# A nanobody against a phage immunity repressor, mutation by mutation

We began with a nanobody that sat against its target mainly through CDR3, with CDR2 alongside and a small contribution from CDR1. The target was a phage immunity repressor protein from Enterobacterales, possibly just one domain of it.

Target sequence: MATTLTPSHPQFVFVFAAVRRADRKPRICMLRTVASDEHAARLSLVRDYVLSFAGRLPVAEVRA

Starting nanobody: EVQLLESGGGLVQAGDSLRLSCAASGRIGSKHFLGWFRQAPGKEREFVAAILWSVGLTYYADSVKGRFTISRDNAKNTVYLQMNSLKPEDTAIYYCAALRSSIIDLARRLDEYDYWGQGTQVTVSS

Modelled complex:
Amino acid sequence: MATTLTPSHPQFVFVFAAVRRADRKPRICMLRTVASDEHAARLSLVRDYVLSFAGRLPVAEVRA
Amino acid sequence: EVQLLESGGGLVQAGDSLRLSCAASGRIGSKHFLGWFRQAPGKEREFVAAILWSVGLTYYADSVKGRFTISRDNAKNTVYLQMNSLKPEDTAIYYCAALRSSIIDLARRLDEYDYWGQGTQVTVSS
């Protein structure tokens, strides 16, 4: 998407168990990212991380 | 490539309000956080607030919650920081920054932000 417009599709928070590819010692961390579907979420992360899908949350349930 | 230009800083008295603006040039994608950081004299730069461009999710440092509001205007490609009830402790150079990621867990992390503005001074006198 080349625009700054608000997405027209519902968005979710996708949760992955992830290992950063650049780390010298692999450590599993939990990452939360916003996307319209799991495929889009995975594509945004796969370059930097090895990923295992852990869940999907509504955007409204994400707290600090 | 994103370029960021802050404006709206100045000298105000404690209790006053200011609104900072950050005009972004270039393309902001749905996977960007836009954030505000600040650096007081003699201190390290610290997180103030961030907004995820796509859905408007916001995060705040504890020291500013309830007083500061981050917002965005998609049409103007601009992010705002409304600062109310200003205190002398808020005196700092305020920087706008952009993170090319929608990973929520990175939004507060200074070292993950890719693009930075040059900063705008906010001075709050007693």
């Amino acid at each position: 998407m080349a625009t700054t417009l608000t997405p027209s599709h519902p968005q979710f928070v996708f949760v992955f168990a992830a290992v950063r590819r650049a780390d010298r010692k692999p450590r599993i961390c939990m990452l939360r990212t916003v996307a319209s579907d799991e495929h889009a979420a995975r594509l945004s992360l796969v370059r930097d991380y090895v990923l295992s899908f852990a869940g999907r949350l509504p955007v409204a349930e994400v707290r600090a | 490539e994103v370029q960021l230009l802050e404006s709206g800083g100045g000298l105000v008295q404690a209790g006053d309000s200011l609104r900072l603006s950050c005009a972004a040039s270039g393309r902001i994608g749905s996977k960007h956080f836009l954030g505000w950081f600040r650096q007081a004299p003699g201190k390290e730069r610290e997180f103030v607030a961030a907004i995820l461009w796509s859905v408007g999710l916001t995060y705040y440092a504890d020291s500013v919650k309830g007083r500061f509001t981050i917002s965005r205007d998609n049409a103007k490609n601009t992010v705002y920081l409304q600062m109310n009830s200003l205190k002398p402790e808020d005196t700092a150079i305020y920087y706008c920054a952009a993170l090319r990621s929608s990973i929520i867990d990175l939004a507060r992390r200074l070292d993950e932000y890719d693009y930075w503005g040059q900063g705008t001074q906010v001075t709050v006198s007693s």

Residues are numbered sequentially along each chain, without an antibody numbering scheme. All the structures and outcomes we will discuss were computed, and none was measured.

In CDR3, Ser102 hydrogen-bonded to target Thr33 and Val34, while Ile103 rested on target Leu31 and Leu45. Ile104 lay against target Val13, Arg32 and Val34, pairing its backbone with that of Arg32. Asp105 and Glu112 formed salt bridges with target Arg32 and Arg20, respectively. In CDR2, Leu52, Val55 and Leu57 together covered target Gln11, Val34 and Val59. In CDR1, Lys31 touched target Ser44.

Each variant was built on and compared with the best design so far, which I will call the template.

## W53N + L57M

Consider W53N + L57M, which tended to leave predicted binding alone. Binder position 53 had no stable partner as either tryptophan or asparagine. Met57 preserved the leucine's contact with target Val59 and also reached Val62, but that brought no clear benefit, so we kept the template.

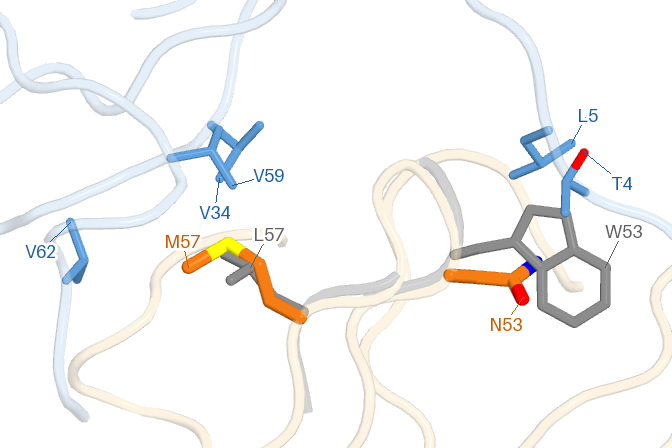
W53N + L57M near target Val34, Val59 and Val62, with old side chains in gray, new ones in orange and target residues in blue. The close-ups each come from a single predicted structure, whose polar contacts are dashed; some don't hold up in repeat predictions, and the text doesn't count them.

## D105A

The bottom line on D105A was poorer predicted binding. Alanine gave up both the salt bridge to target Arg32 and the hydrogen bond to its backbone, which probably explained the decline. Elsewhere, binder Ile104 left target Val34, and binder Glu112 lost its bridge to target Arg20.

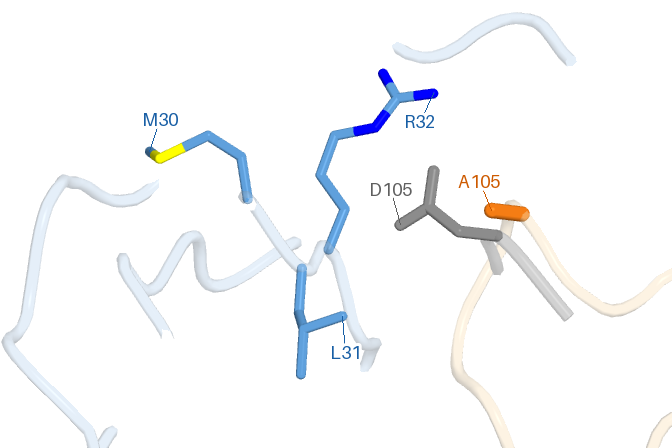
D105A beside target Met30, Leu31 and Arg32.

## S102Y + I103L

When S102Y + I103L was applied, modelled binding weakened sharply. The nanobody could no longer be placed reliably, leaving no new contacts to inspect. A tyrosine ring may have been too large where serine had bonded to target Thr33 and Val34, although the reshaped side chain at binder position 103 could also have contributed.

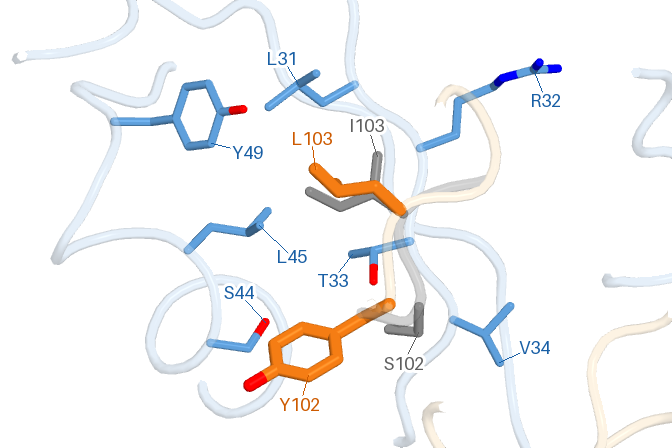
S102Y + I103L with target Leu31, Thr33, Val34 and Leu45.

## I104L

Here I104L kept predicted binding steady. Leucine retained the backbone pairing with target Arg32 and the packing against Val13 and Arg32, while trading Val34 for Val62. Binder Ser102 lost its bond to target Val34. A hydrophobic side chain of the same size apparently served about as well, and the template stayed unchanged.

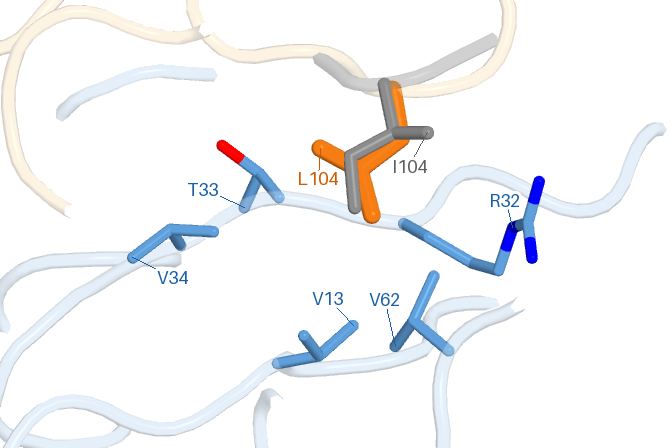
I104L among target Val13, Arg32, Val34 and Val62.

## L57G

Now consider L57G, which tended to worsen computed binding. Removing the side chain ended its contact with target Val59, and binder Ser102 lost its bond to target Val34. New contacts elsewhere, with target Arg32, Arg63 and Ala64, did not compensate. Glycine may have both uncovered a hydrophobic patch and loosened CDR2.

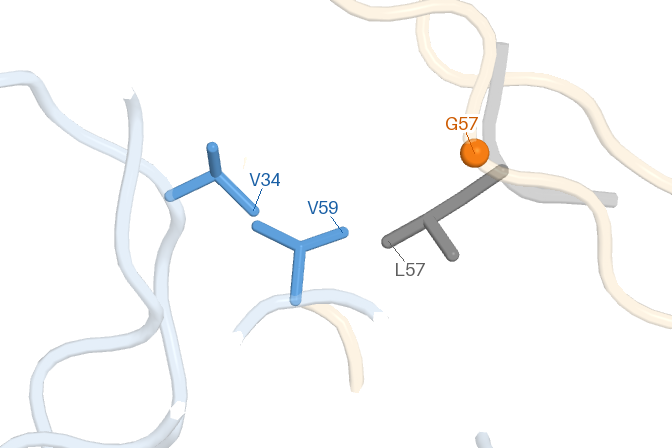
L57G opposite target Val34 and Val59.

## S54A

For S54A, the bottom line was that predicted binding was unaffected. The serine had only grazed target Pro7 and Val34, and alanine still brushed Pro7. Its hydroxyl therefore seemed dispensable at this edge of the interface. The mutation was not carried forward.

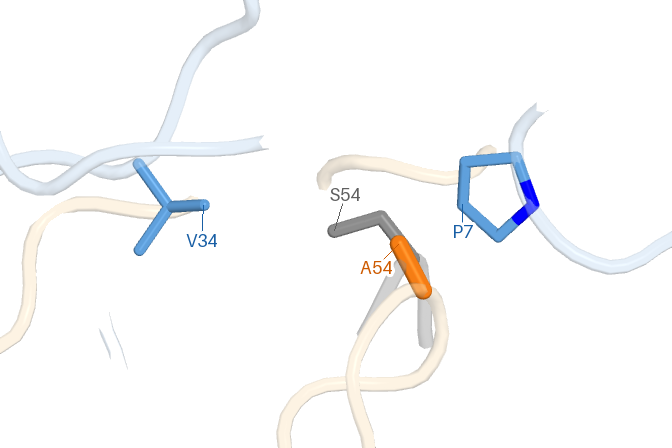
S54A near target Pro7 and Val34.

## L57Y

When L57Y was applied, binding was predicted to persist about unchanged. Tyrosine kept target Val59 covered and added Val34, while the nanobody shifted. It gained contacts with target Ser44, Tyr49 and Ala64, but binder Leu52 and Ser102 lost their links to target Val34, and the bridge to target Arg20 broke. Gains and losses may have cancelled, and the template kept leucine.

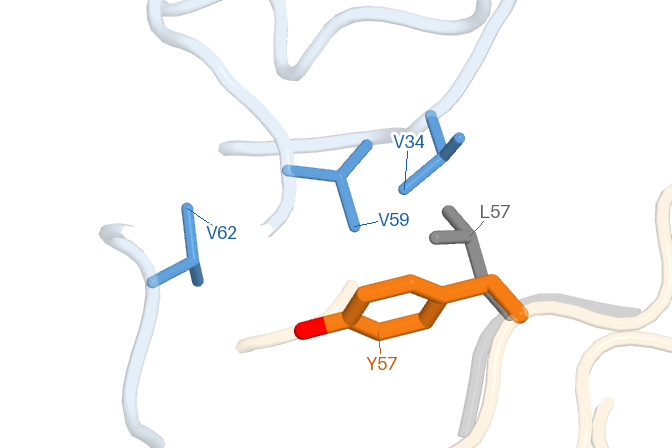
L57Y with target Val34, Val59 and Val62, the old binder overlaid on the new pose.

## D105V + R108S

Here D105V + R108S lowered predicted binding greatly, and no dependable arrangement of the complex emerged. Valine could not supply the charge that binder Asp105 had offered target Arg32, whereas binder Arg108 had merely skimmed target Ala64. Together with D105A, that cast suspicion on the missing acid, though R108S was never tested alone.

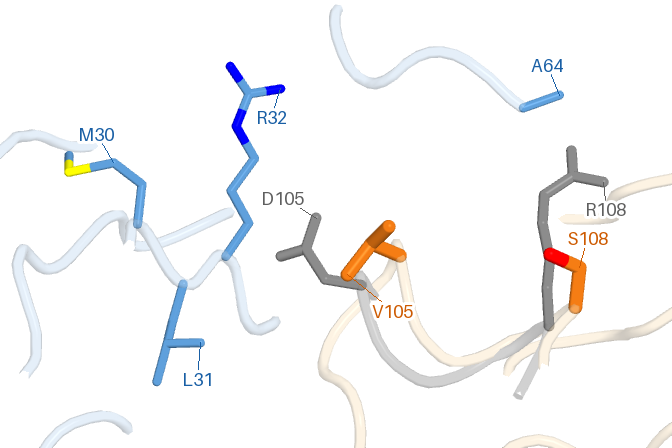
D105V + R108S with target Leu31, Arg32 and Ala64.

## S102T

Consider next S102T, which left modelled binding much as it was. Threonine kept the serine's hydrogen bonds to target Thr33 and Val34, adding packing and a backbone pairing with Val34. Either small hydroxyl-bearing residue seemed to suit this spot, but the extra contacts gave no clear advantage, so serine stayed.

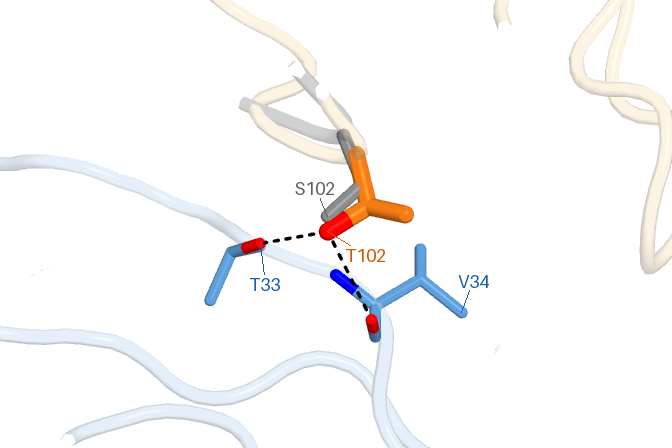
S102T against target Thr33 and Val34.

## I104A

The bottom line on I104A was far poorer predicted binding. Isoleucine had filled the space beside target Val13, Arg32 and Val34, and with alanine there was no trustworthy placement of the nanobody. Alanine can make the same backbone bond, and leucine had been tolerated, so the likely deficit was hydrophobic bulk.

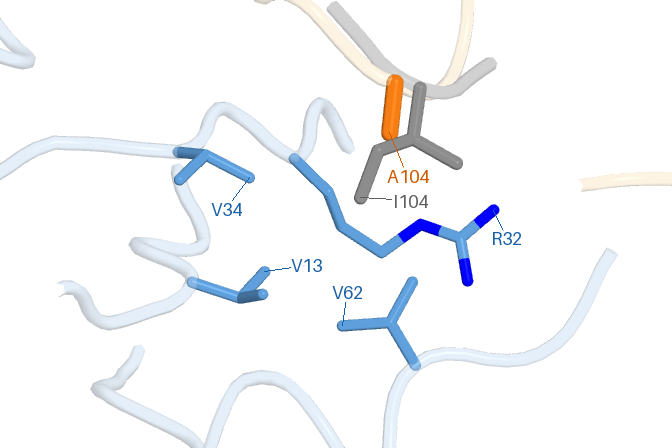
I104A among target Val13, Arg32, Val34 and Val62.

## D105E

When D105E was applied, the computed hold on the target strengthened. Glutamate preserved the salt bridge and hydrogen bond with target Arg32 and newly leaned on Leu31. Its extra methylene plausibly added reach while keeping the charge, even though binder Ile104 lost contact with target Val13 and Val34. This variant became the template.

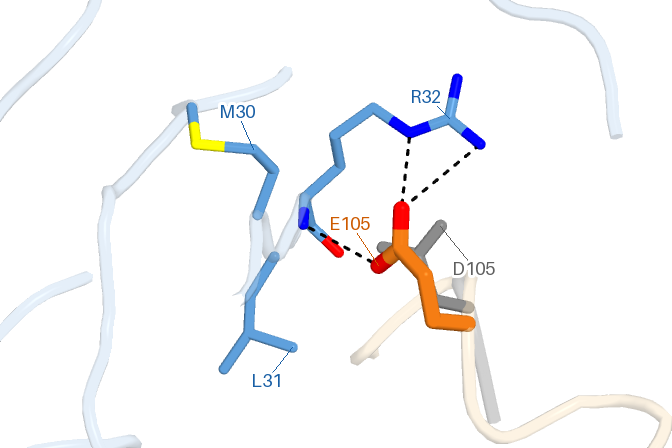
D105E beside target Met30, Leu31 and Arg32.

## I104W + E112D

Here I104W + E112D lowered predicted binding steeply. Tryptophan maintained the contacts with target Arg32, but the nanobody moved and its Ser102 lost the bond to target Val34. The shorter Asp112 also gave up the glutamate's faint contact with target Arg20. Crowding by the indole was one possible cause, which we could not separate from shortening the acid.

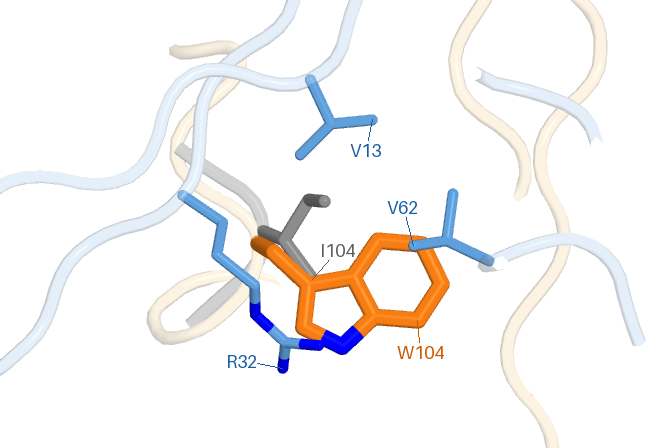
I104W with target Val13, Arg32 and Val62.

## L57V + Y59T

Consider L57V + Y59T, which tended to worsen modelled binding. Binder Val57 still met target Val59, and binder Thr59 settled against target Ala64, where the tyrosine had only brushed Val62. However, the nanobody shifted and its Val55 came off target Val34. Two smaller side chains together may have seated CDR2 less well.

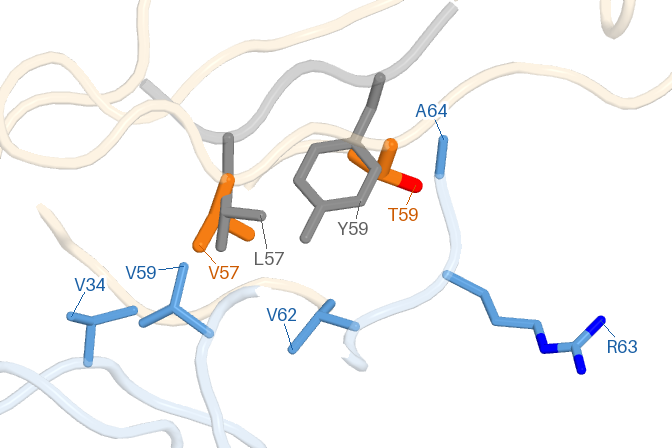
L57V + Y59T near target Val34, Val59, Val62 and Ala64.

## Y59D + I104Y

For Y59D + I104Y, the bottom line was weaker predicted binding. Binder Asp59 lost the tyrosine's light touch on target Val62. Binder Tyr104 kept hold of target Arg32 and added Val62, while binder Ile103 reached target Tyr49. Binder Ser102 lost its bond to target Val34, but that had been tolerated with I104L, so the contacts did not settle the cause.

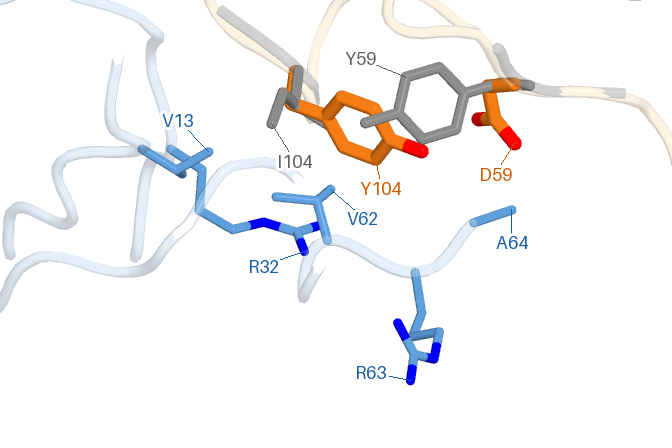
Y59D + I104Y with target Val13, Arg32, Val62 and Arg63.

## K31N + G56R

When K31N + G56R was applied, binding was predicted to strengthen. Binder position 31 left target Ser44 for glancing contacts with Gln11 and Val34. Binder Arg56 made a backbone hydrogen bond to target Arg63, where glycine had had no lasting partner, so its charge was not the obvious explanation.

Binder Tyr59 also bonded to the backbone of target Val62, and binder Ser30 and Asn74 met target Leu5. Meanwhile, binder Leu57 left target Val59, and binder Ser102 lost its backbone bond to target Thr33. Closer engagement of the target's C-terminal end may have outweighed those losses. Neither mutation was isolated, and both joined D105E in the template.

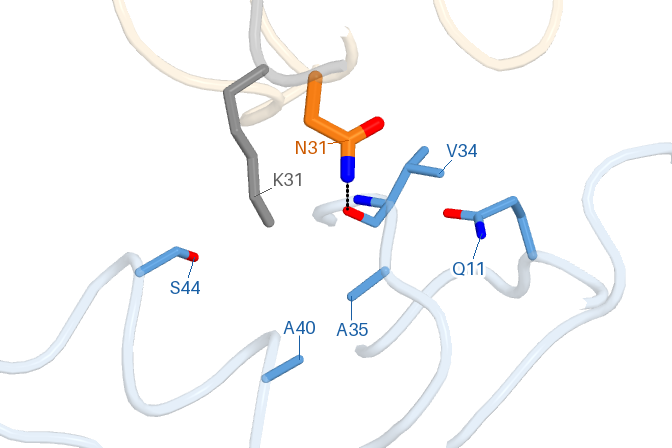
K31N near target Gln11, Val34 and Ser44.

## I28Y + L52I

Here I28Y + L52I lowered computed binding. Binder position 28 stayed out of contact, and Ile52 touched target Val34 as leucine had. Binder Leu57 regained target Val59, but binder Val55, Asn74 and Ile104 lost links to target Arg63, Leu5 and Val62, respectively. That suggested an indirect effect, which either mutation could have caused.

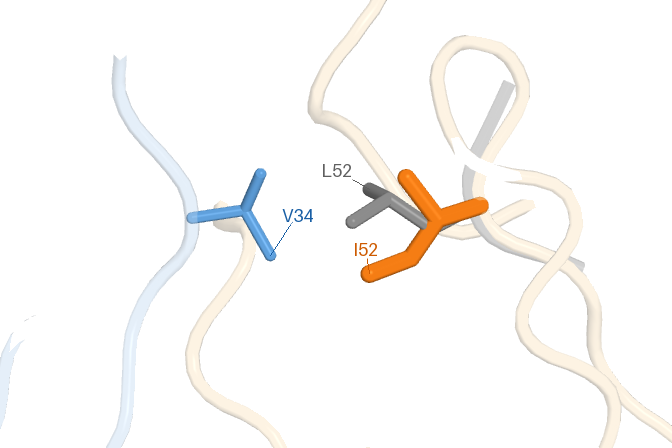
L52I against target Val34.

## S102Y + I104Q

Now consider S102Y + I104Q, which worsened predicted binding severely and left the nanobody's placement uncertain. The pair replaced the small serine bonded to target Thr33 and Val34, and put a polar amide where isoleucine had met target Arg32 and Val62. Both variants containing Tyr102 had fared very badly, but each carried a second mutation.

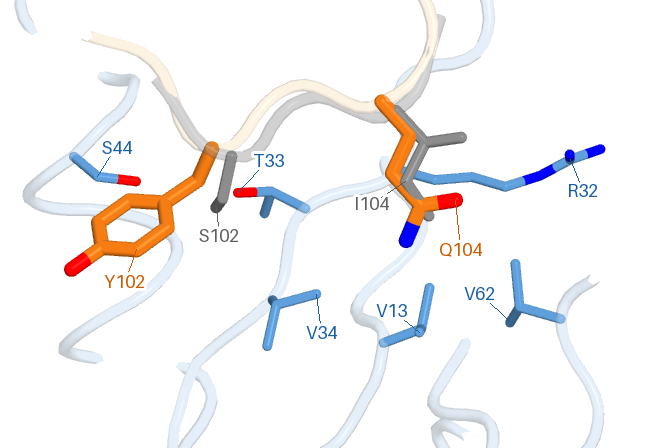
S102Y + I104Q with target Arg32, Thr33, Val34 and Val62.

## V55Q

The bottom line on V55Q was much poorer modelled binding. Valine had nestled among target Gln11, Val34 and Val59, with its backbone bonded to Arg63. Glutamine retained only Gln11. The nanobody shifted, shedding further contacts with target Leu5, Val62 and Arg63. This largely hydrophobic site seemed ill suited to a longer, polar side chain.

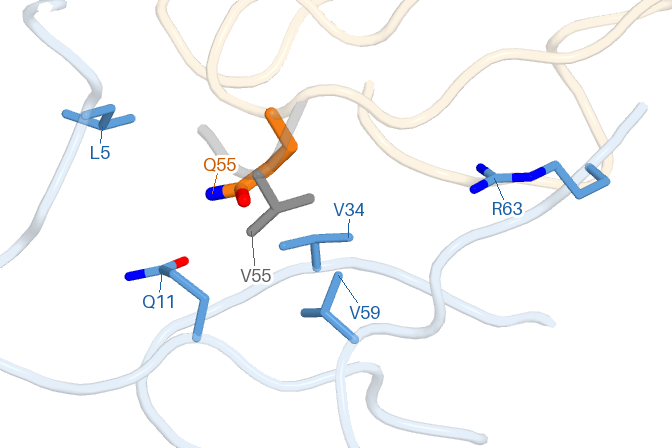
V55Q among target Gln11, Val34, Val59 and Arg63.

## L34M + L110P

When L34M + L110P was applied, predicted binding strengthened. Neither binder position had a stable contact with the target before or after, and binder Ser30 and Asn74 actually let go of target Leu5. The contacts therefore did not explain the gain. Proline might have stiffened CDR3, or methionine adjusted internal packing, but both ideas remained conjecture. The pair entered the template.

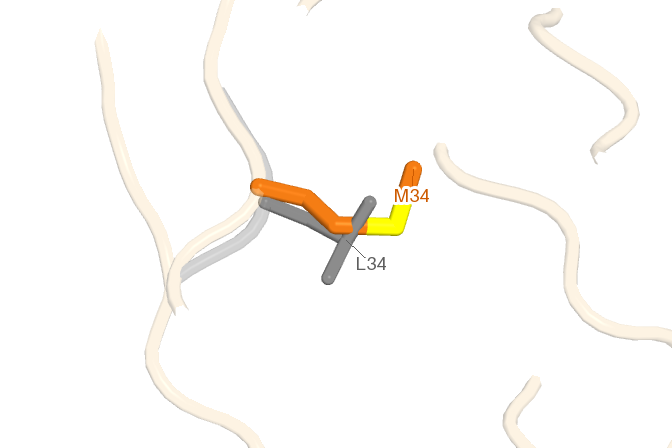
L34M, with no target residue close enough to be drawn.

## The final design

The best design combined K31N + L34M + G56R + D105E + L110P. Its predicted binding was far better than that of the starting nanobody, and its interface was modelled with confidence.

Final nanobody: EVQLLESGGGLVQAGDSLRLSCAASGRIGSNHFMGWFRQAPGKEREFVAAILWSVRLTYYADSVKGRFTISRDNAKNTVYLQMNSLKPEDTAIYYCAALRSSIIELARRPDEYDYWGQGTQVTVSS

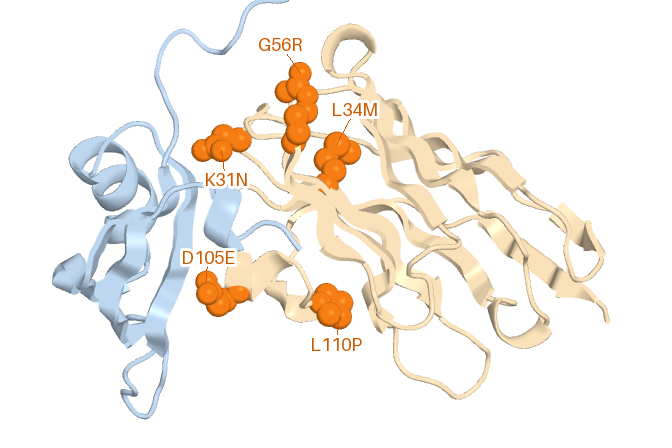
The whole final complex, with the target in pale blue, the binder in pale orange and side chains that differ from the start as orange spheres.

So what did this target want? The predictions favored binder positions 102 to 105 lying along the target strand from Leu31 to Val34. Position 102 suited serine or threonine, and Ile103 covered target Leu31, Leu45 and Tyr49. Position 104 suited isoleucine or leucine. Position 105 favored an acid facing target Arg32, preferably glutamate, while binder Glu112 supplied a second salt bridge, to target Arg20.

In CDR2, the predictions favored a compact hydrophobic Val55, supported by Leu52 on target Val34 and a sizeable side chain at 57. Binder positions 55, 56, 57 and 59 together held the target's end, from Val62 to Ala64. K31N + G56R and L34M + L110P were supported only as pairs.

The predictions argued against removing the acid at binder position 105, shrinking 104 to alanine or 57 to glycine, and placing glutamine at 55. Aromatics at 102 or 104 also looked unfavorable, though they were only tried alongside other mutations. At the core of this interface, the favored side chains kept their chemistry and changed little in size.